The target is a bacterial transcriptional regulator of the PadR family.

Target sequence: MSTIDLIILGILIKRPMNAYEIVHYVENDQVDRMIKISTPAIYKSCKRLFQAGYLTGKTEKEGENPEKVIYSINAAGKKYFYELIRNFSSKIQPFYIDFNAVILNLDRLDREEGLATLLTLKKQIFGWKEWILEHEKDMKTAPFPVKTIIKQYRMTFSALSDWIEQTIREFKKE

Starting binder: GKKEEIKKVRAIAYYIRDNAPPSKRKQYIKDLAEYFADWLDREGYEDYDPEEAELYDFLDDIYYL

In silico complex, binder last:
């Protein structure tokens, strides 16, 4: 069960596409900024979904271009798509933040080292917050799913910004 | 054949991993994956193959370095 499969099936609900067109859709709609999805993963997933019986394929030749398989989602694929929607929306997996490993080791650092580490982390968090704020301006006309995900990131990094500032204040009192 | 092409793509992927500037690695891997996918289509390899999938997994690992 894969979020990449869900994305590809969702794209193919709109219209049939070959794998190259799916890669372009992901890039043009900036899907790869919102989830972890790569070009190799798309090519792999298309063939996996086809083997699993969720896609039908039609080989087409366009002029002098090489033959390409045009994928269409079939009835089984649509059923699987709705199953994936249900499964991913009904149970949220725990998420972990990688820099928590740094936080867990703060008491193994000298006080100066610990403060410098926290200030470095603050700079990274604030850099992401500023990047998101700038790019959110560009997304005002985007479809609702894109807009709400960008808003989610903005709210997340705003909260992390508040958290790191408070953490530094508390660390200085220790 | 396909085995030889997989070897070539893997060799190029190792070269990208070891030599590409960080700012260009994703684009180079994207181009390599597209080349290989296009080659498979031209040669008529439409079916799922675990060896192809392994190669795509290797490219994906490098893509996210």
């Amino acid at each position: 069960m894969s979020t990449i499969d869900l994305i590809i099936l969702g794209i193919l609900i709109k219209r049939p596409m070959n794998a190259y067109e799916i890669v372009h859709y992901v890039e043009n709609d900036q899907v790869d900024r919102m989830i972890k999805i790569s070009t190799p993963a798309i090519y792999k997933s298309c063939k996996r979904l086809f083997q699993a019986g969720y896609l039908t394929g039609k080989t087409e030749k366009e002029g002098e271009n090489p033959e390409k398989v045009i994928y269409s989602i079939n009835a089984a694929g649509k059923k699987y798509f709705y199953e994936l929607i249900r499964n991913f929306s009904s149970k949220i997996q725990p998420f972990y933040i990688d820099f928590n490993a740094v936080i867990l080791n703060l008491d193994r650092l000298d006080r100066e080292e610990g403060l410098a580490t926290l200030l470095t982390l603050k700079k990274q968090i604030f850099g992401w917050k500023e990047w998101i704020l700038e790019h959110e301006k560009d997304m005002k006309t985007a479809p609702f799913p894109v807009k709400t995900i960008i808003k989610q990131y903005r709210m997340t990094f705003s909260a992390l910004s508040d958290w790191i500032e408070q953490t530094i204040r508390e660390f200085k009192k220790e | 054949g396909k085995k030889e092409e997989i070897k070539k793509v893997r060799a190029i992927a190792y070269y990208i991993r070891d030599n590409a500037p960080p700012s260009k690695r994703k684009q180079y891997i994207k181009d390599l994956a597209e080349y290989f996918a296009d080659w498979l289509d031209r040669e008529g390899y439409e079916d799922y193959d675990p060896e192809e999938a392994e190669l795509y997994d290797f490219l994906d690992d490098i893509y996210y370095l």

All structures and outcomes described here were computed, and none has been confirmed by experiment.

The first mutant, L59F, ranked lower than the starting binder. In the binder's third helix, L59 lay against the target's P40, and phenylalanine kept that contact. A rigid aromatic ring may have fitted this spot less comfortably than leucine, although the contacts showed no clear cause. The starting binder remained the template, the best design so far and the basis for the next swap.

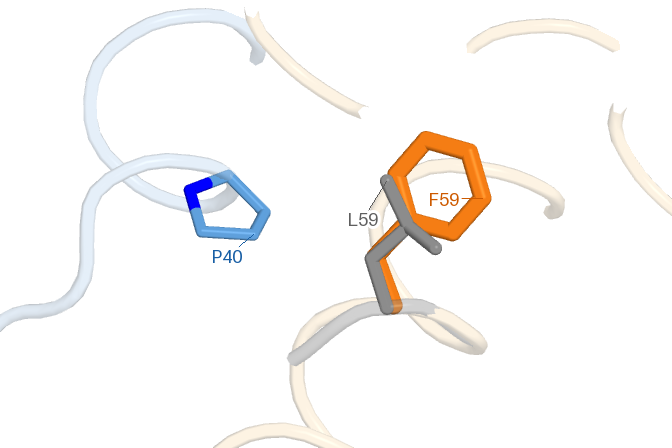
L59F beside the target's P40, with the old side chain in gray, the new one in orange and the target in blue. Each close-up shows one of several predicted models, with close polar atoms joined by dashes; the text goes by what most predictions agree on, which may be fewer bonds.

With D60P, predicted affinity decreased sharply. The binder's D60 had formed a hydrogen bond with the target's S38, whereas the mutant could not be placed on the target with confidence. Proline cannot make that side-chain bond and also disrupts helices, so either effect could have been responsible.

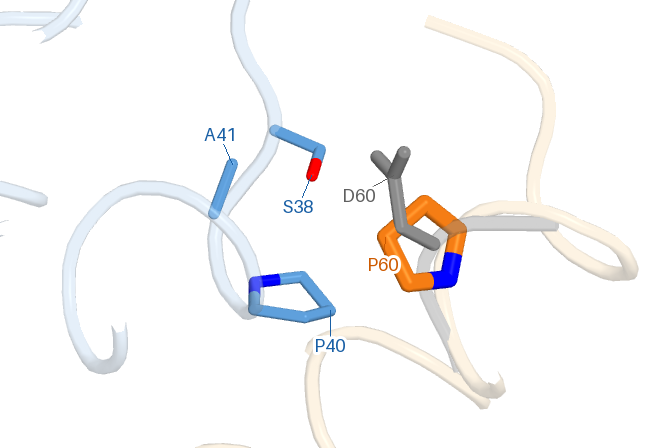
D60P laid onto the template's pose, near the target's S38, P40 and A41.

The double swap D41K/Y64T also ranked far lower. In the binder's second helix, D41 had only grazed the target's E67 and K68, while lysine reached T59 and V69 on the target's strands and hydrogen-bonded to T59. Near the binder's C-terminus, Y64 had rested on the target's K36 and S38 and bonded to the backbone of I37; the shorter threonine retained only K36. That loss may have outweighed the lysine's gains, but the two effects could not be separated.

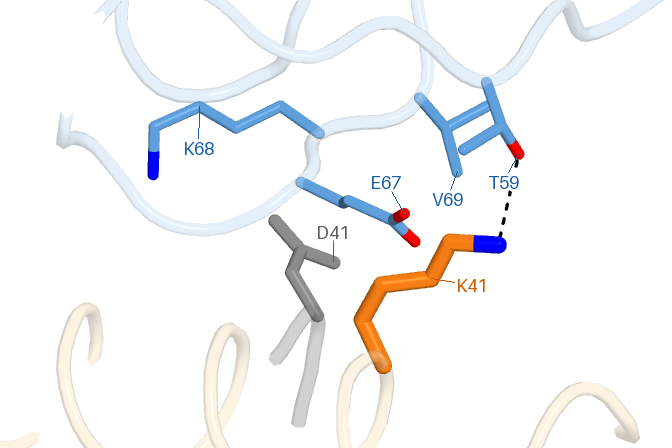
D41K with the target's T59, E67, K68 and V69.

The modelled interface deteriorated severely with D38F/D60M, which yielded no reliable binding arrangement. The binder's D38 had made a salt bridge with the target's K68, and D60 a hydrogen bond with its S38. Both aspartates gave way to nonpolar side chains, plausibly poor partners for an amine and a hydroxyl group.

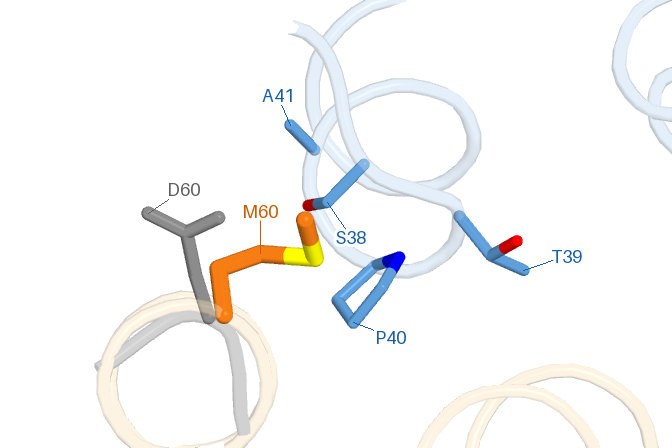
D60M superimposed on the template's pose, with the target's S38, T39, P40 and A41.

Predicted affinity increased with E34R/L40Q, both in the binder's second helix. Arginine preserved the glutamate's packing against the target's Y20 and Y43 and added a hydrogen bond to Y20. Glutamine settled against the target's K47, which leucine had scarcely reached. Next door, the binder's D41 gained a salt bridge to K47 and engaged the target's V69 through packing and a backbone hydrogen bond. These gains probably outweighed a few contacts lost elsewhere, though neither swap could be credited alone. This mutant became the template.

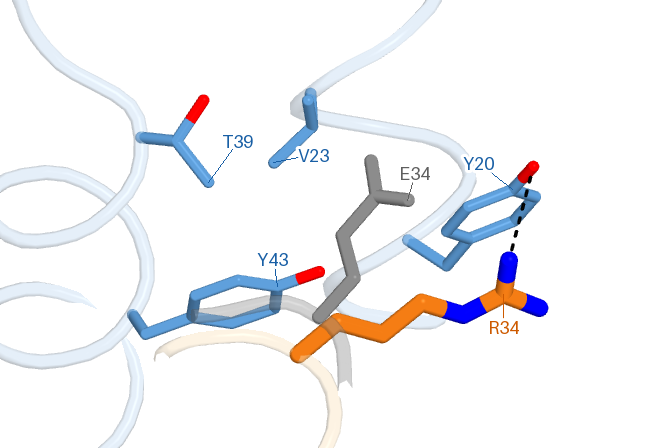
E34R among the target's Y20, V23, T39 and Y43.

E46K left the ranking essentially unchanged. In the loop between the binder's second and third helices, E46 had leaned on the target's F50, while lysine merely brushed F50 and Q51. Reversing the charge seemed to matter little in so loose a contact, and the template kept its glutamate.

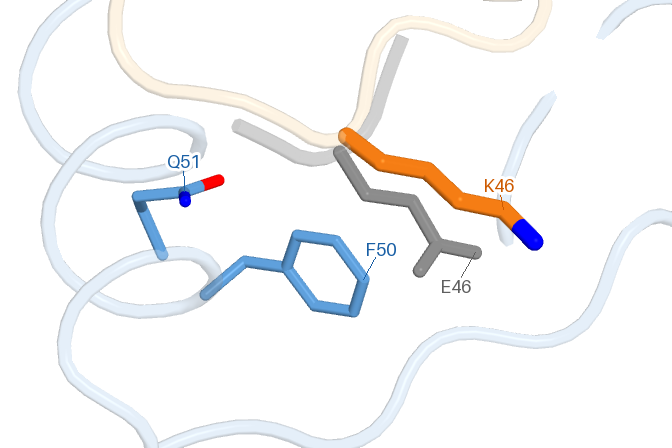
E46K near the target's F50 and Q51.

Q40R caused a large decrease in predicted affinity. Like glutamine, arginine lay against the target's K47, but it brought a positive charge close to that lysine's own. The binder's D41 also lost its hold on the target's V69. Repulsion that disturbed the neighbouring contacts was a likely explanation.

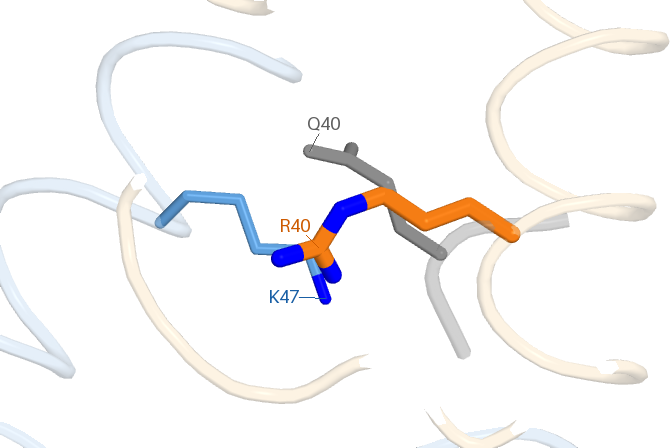
Q40R next to the target's K47.

The mutant D57W/Y64S ranked far below the template, and its position on the target was uncertain. The binder's D57 had packed and formed a salt bridge with the target's K44, while Y64 had covered the target's loop from K36 to S38 and bonded to its backbone. Tryptophan offers no countercharge and serine lacks tyrosine's reach, so either swap could have loosened the third helix's attachment.

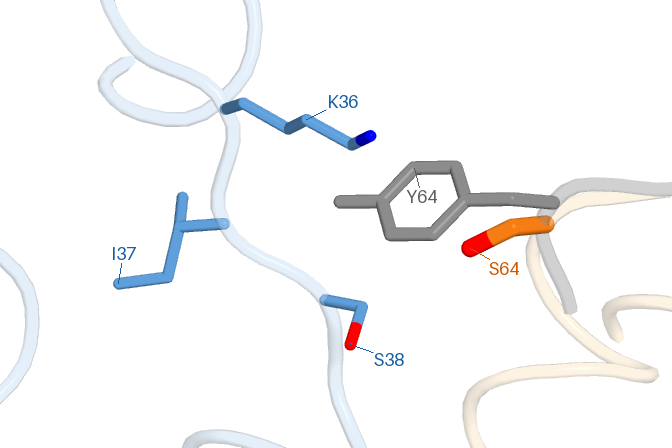
Y64S at the target's K36, I37 and S38.

R34E/Y56W made no appreciable difference to predicted affinity and was not carried forward. The restored glutamate still touched the target's Y20 but lost the hydrogen bond to it and the packing on Y43. In the third helix, tryptophan occupied the same patch as tyrosine, formed by the target's P40, Y43 and K44. The patch appeared to accept either aromatic side chain, although opposing effects of the two swaps might have cancelled.

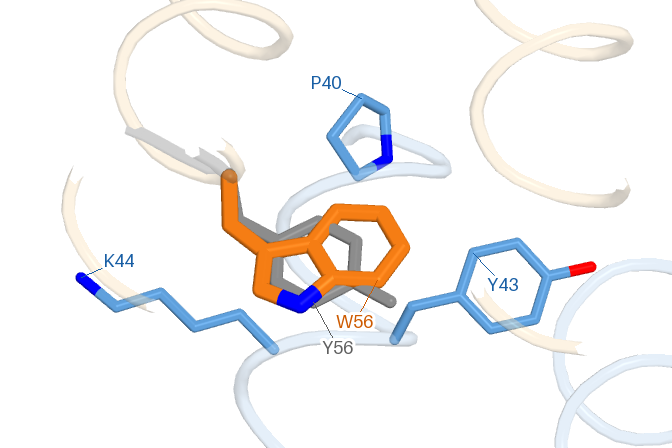
Y56W against the target's P40, Y43 and K44.

With I29V/Q40P, the modelled interface deteriorated. Valine, although smaller, still met the target's P40 as isoleucine had. Proline at binder position 40 gave up the glutamine's contact with the target's K47, and the adjacent D41 came away from the target's V69. A proline distorting the second helix would account for this, but a cost from the valine could not be excluded.

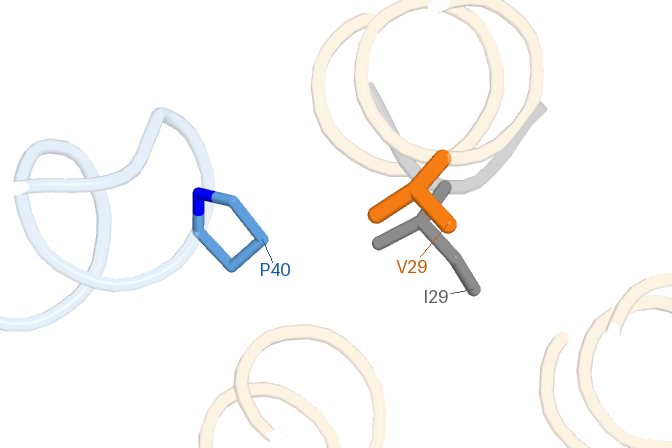
I29V facing the target's P40.

D41G/L59A ranked lower as well. Glycine removed the aspartate's salt bridge to the target's K47 and its interactions with V69, leaving only a faint contact with E67. Alanine still touched the target's P40, with less nonpolar surface to offer than leucine. The missing aspartate was the more visible loss, and glycine also tends to weaken a helix, but both swaps may have contributed.

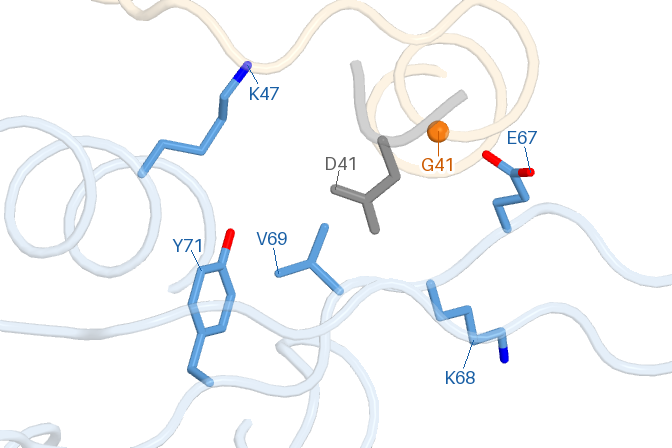
D41G with the target's K47, E67, K68, V69 and Y71.

Predicted affinity decreased steeply with Q40K. Lysine set a positive charge near the target's K47 without keeping the glutamine's packing, and the binder's D41 lost its hydrogen bond to the backbone of the target's V69. Since arginine had fared similarly, the charge they share was the probable cause.

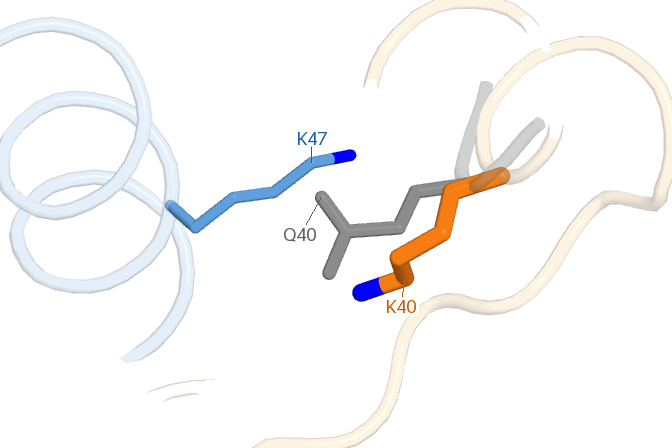
Q40K beside the target's K47.

The modelled interface improved with Y48I. In the template, this loop tyrosine made only glancing contact with the target's Q51. Isoleucine nestled against the target's K44 and K47, and its backbone hydrogen-bonded to Q51, while the binder's D47 exchanged its own bond to Q51 for packing. Lysines present nonpolar stems beneath their charged tips, and a compact branched side chain apparently suited these better than tyrosine did. Y48I joined E34R/L40Q in the template.

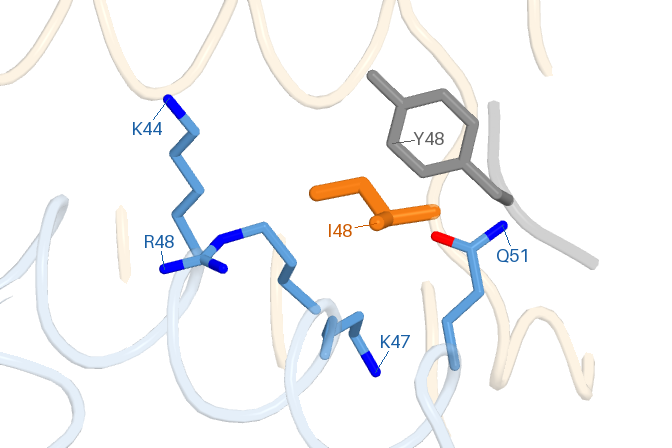
Y48I with the target's K44, K47, R48 and Q51.

On this template, E46K increased predicted affinity. Glutamate had packed against the target's F50; lysine kept that contact, extended to V69 and donated a hydrogen bond to the backbone of G57. Its long chain and terminal amine suited a nonpolar surface with a backbone carbonyl beyond it. The same swap had been neutral with tyrosine at binder position 48, which suggested that isoleucine had positioned the loop to use it. K46 was carried forward.

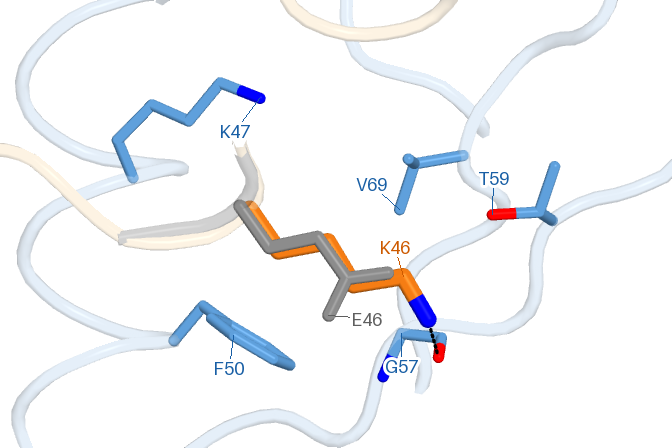
E46K among the target's K47, F50, G57, T59 and V69.

K30L ranked far lower than the template. Leucine preserved the lysine's packing against the target's T39 but could not replace its salt bridge to E27, and the binder's neighbouring I29 lost contact with the target's P40. The charge pair probably helped to anchor this part of the second helix.

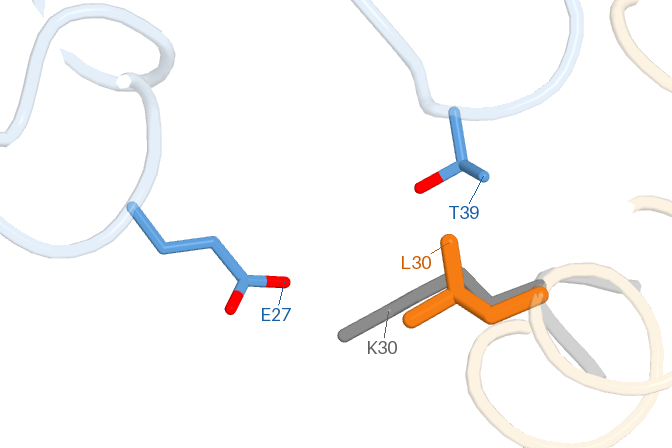
K30L near the target's E27 and T39.

With I48R, predicted affinity decreased. Arginine touched only the target's Q51, abandoning both the backbone bond to it and the packing on K44 and K47. The binder's K46 also lost contact with the target's F50 and G57. A positive side chain was presumably ill suited to lying between lysines, and the result reinforced the idea that these two loop positions worked together.

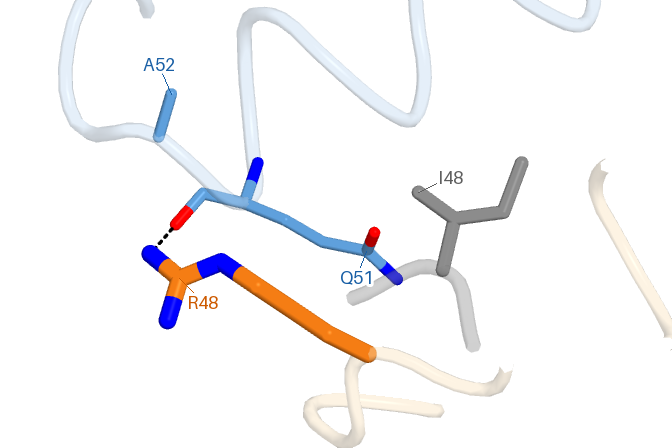
I48R near the target's Q51 and A52, with the old binder laid onto the new pose.

The modelled interface deteriorated with Y64N. Asparagine still met the target's K36 but lost the tyrosine's packing on S38 and its hydrogen bond to the backbone of I37. This single swap showed a cost that the threonine and serine double mutants had only implied: a short polar side chain seemed unable to span the target's loop.

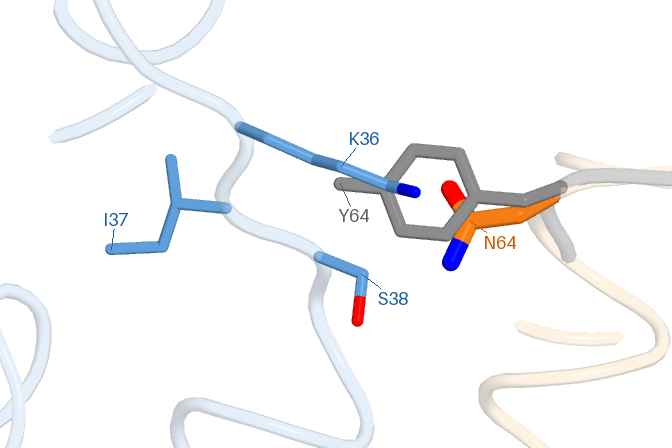
Y64N alongside the target's K36, I37 and S38.

K46G/A53D ranked below the template. Glycine made a backbone hydrogen bond to the target's Q51 but forfeited the lysine's contacts with F50, V69 and G57. In the third helix, aspartate packed against the target's K44, which alanine had hardly touched. The binder's Y45 moved onto the target's K47, F50 and V69, while D41 lost its salt bridge and backbone bond there. The loop appeared to have rearranged unfavorably, though neither swap was tested alone.

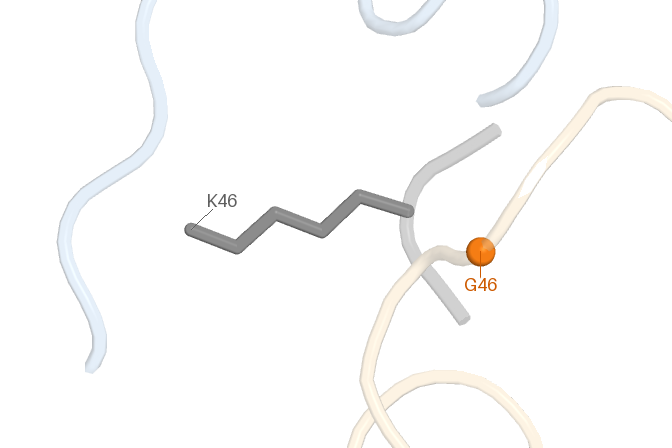
K46G with the old binder laid onto the new pose and no target residue close enough to be drawn.

Predicted affinity held steady with R34M, and the template was retained. By this stage the binder's R34 packed against the target's Y20 and Y43 without its earlier hydrogen bond, and lay close to the like-charged K68. Methionine kept the packing and removed the charge. A long side chain lying against the tyrosines seemed to be sufficient here.

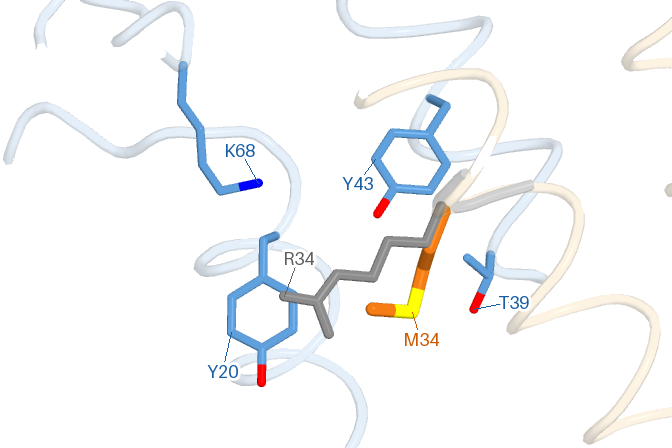
R34M with the target's Y20, T39, Y43 and K68.

The best design overall carried E34R/L40Q/E46K/Y48I. It ranked far higher than the starting binder, and its interface was modelled with confidence.

Final binder: GKKEEIKKVRAIAYYIRDNAPPSKRKQYIKDLARYFADWQDREGYKDIDPEEAELYDFLDDIYYL

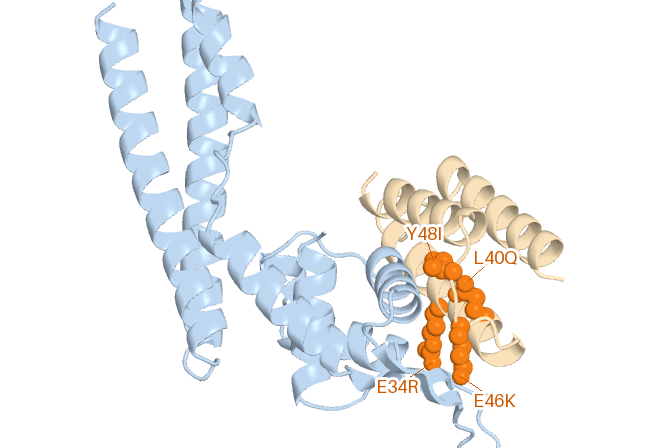
The final complex, with the target in pale blue, the binder in pale orange and the side chains that differ from the start as orange spheres.

Against this target, the predictions favored a binder that combined complementary charges with close packing. In the second helix, they favored lysine at position 30 opposite the target's E27, neutral glutamine at 40 against K47, and aspartate at 41 linking K47 with the backbone of V69. Position 34 accepted either arginine or methionine against the target's tyrosines. In the binder's loop, the preferred pair was isoleucine at 48, on the target's K44 and K47, and lysine at 46, reaching across F50 and V69 to G57; the lysine helped only once the isoleucine was present.

In the third helix, the predictions favored an aromatic side chain at 56 and leucine at 59 around the target's P40, and tyrosine at 64 along the loop from K36 to S38. Aspartates at 57 and 60 complemented the target's K44 and S38, although the evidence came from double swaps or proline. The changes to avoid, by these predictions, were a positive charge at binder position 40 or 48, loss of the charge at 30, phenylalanine at 59, a short side chain at 64, and probably proline or glycine within the contacting helices.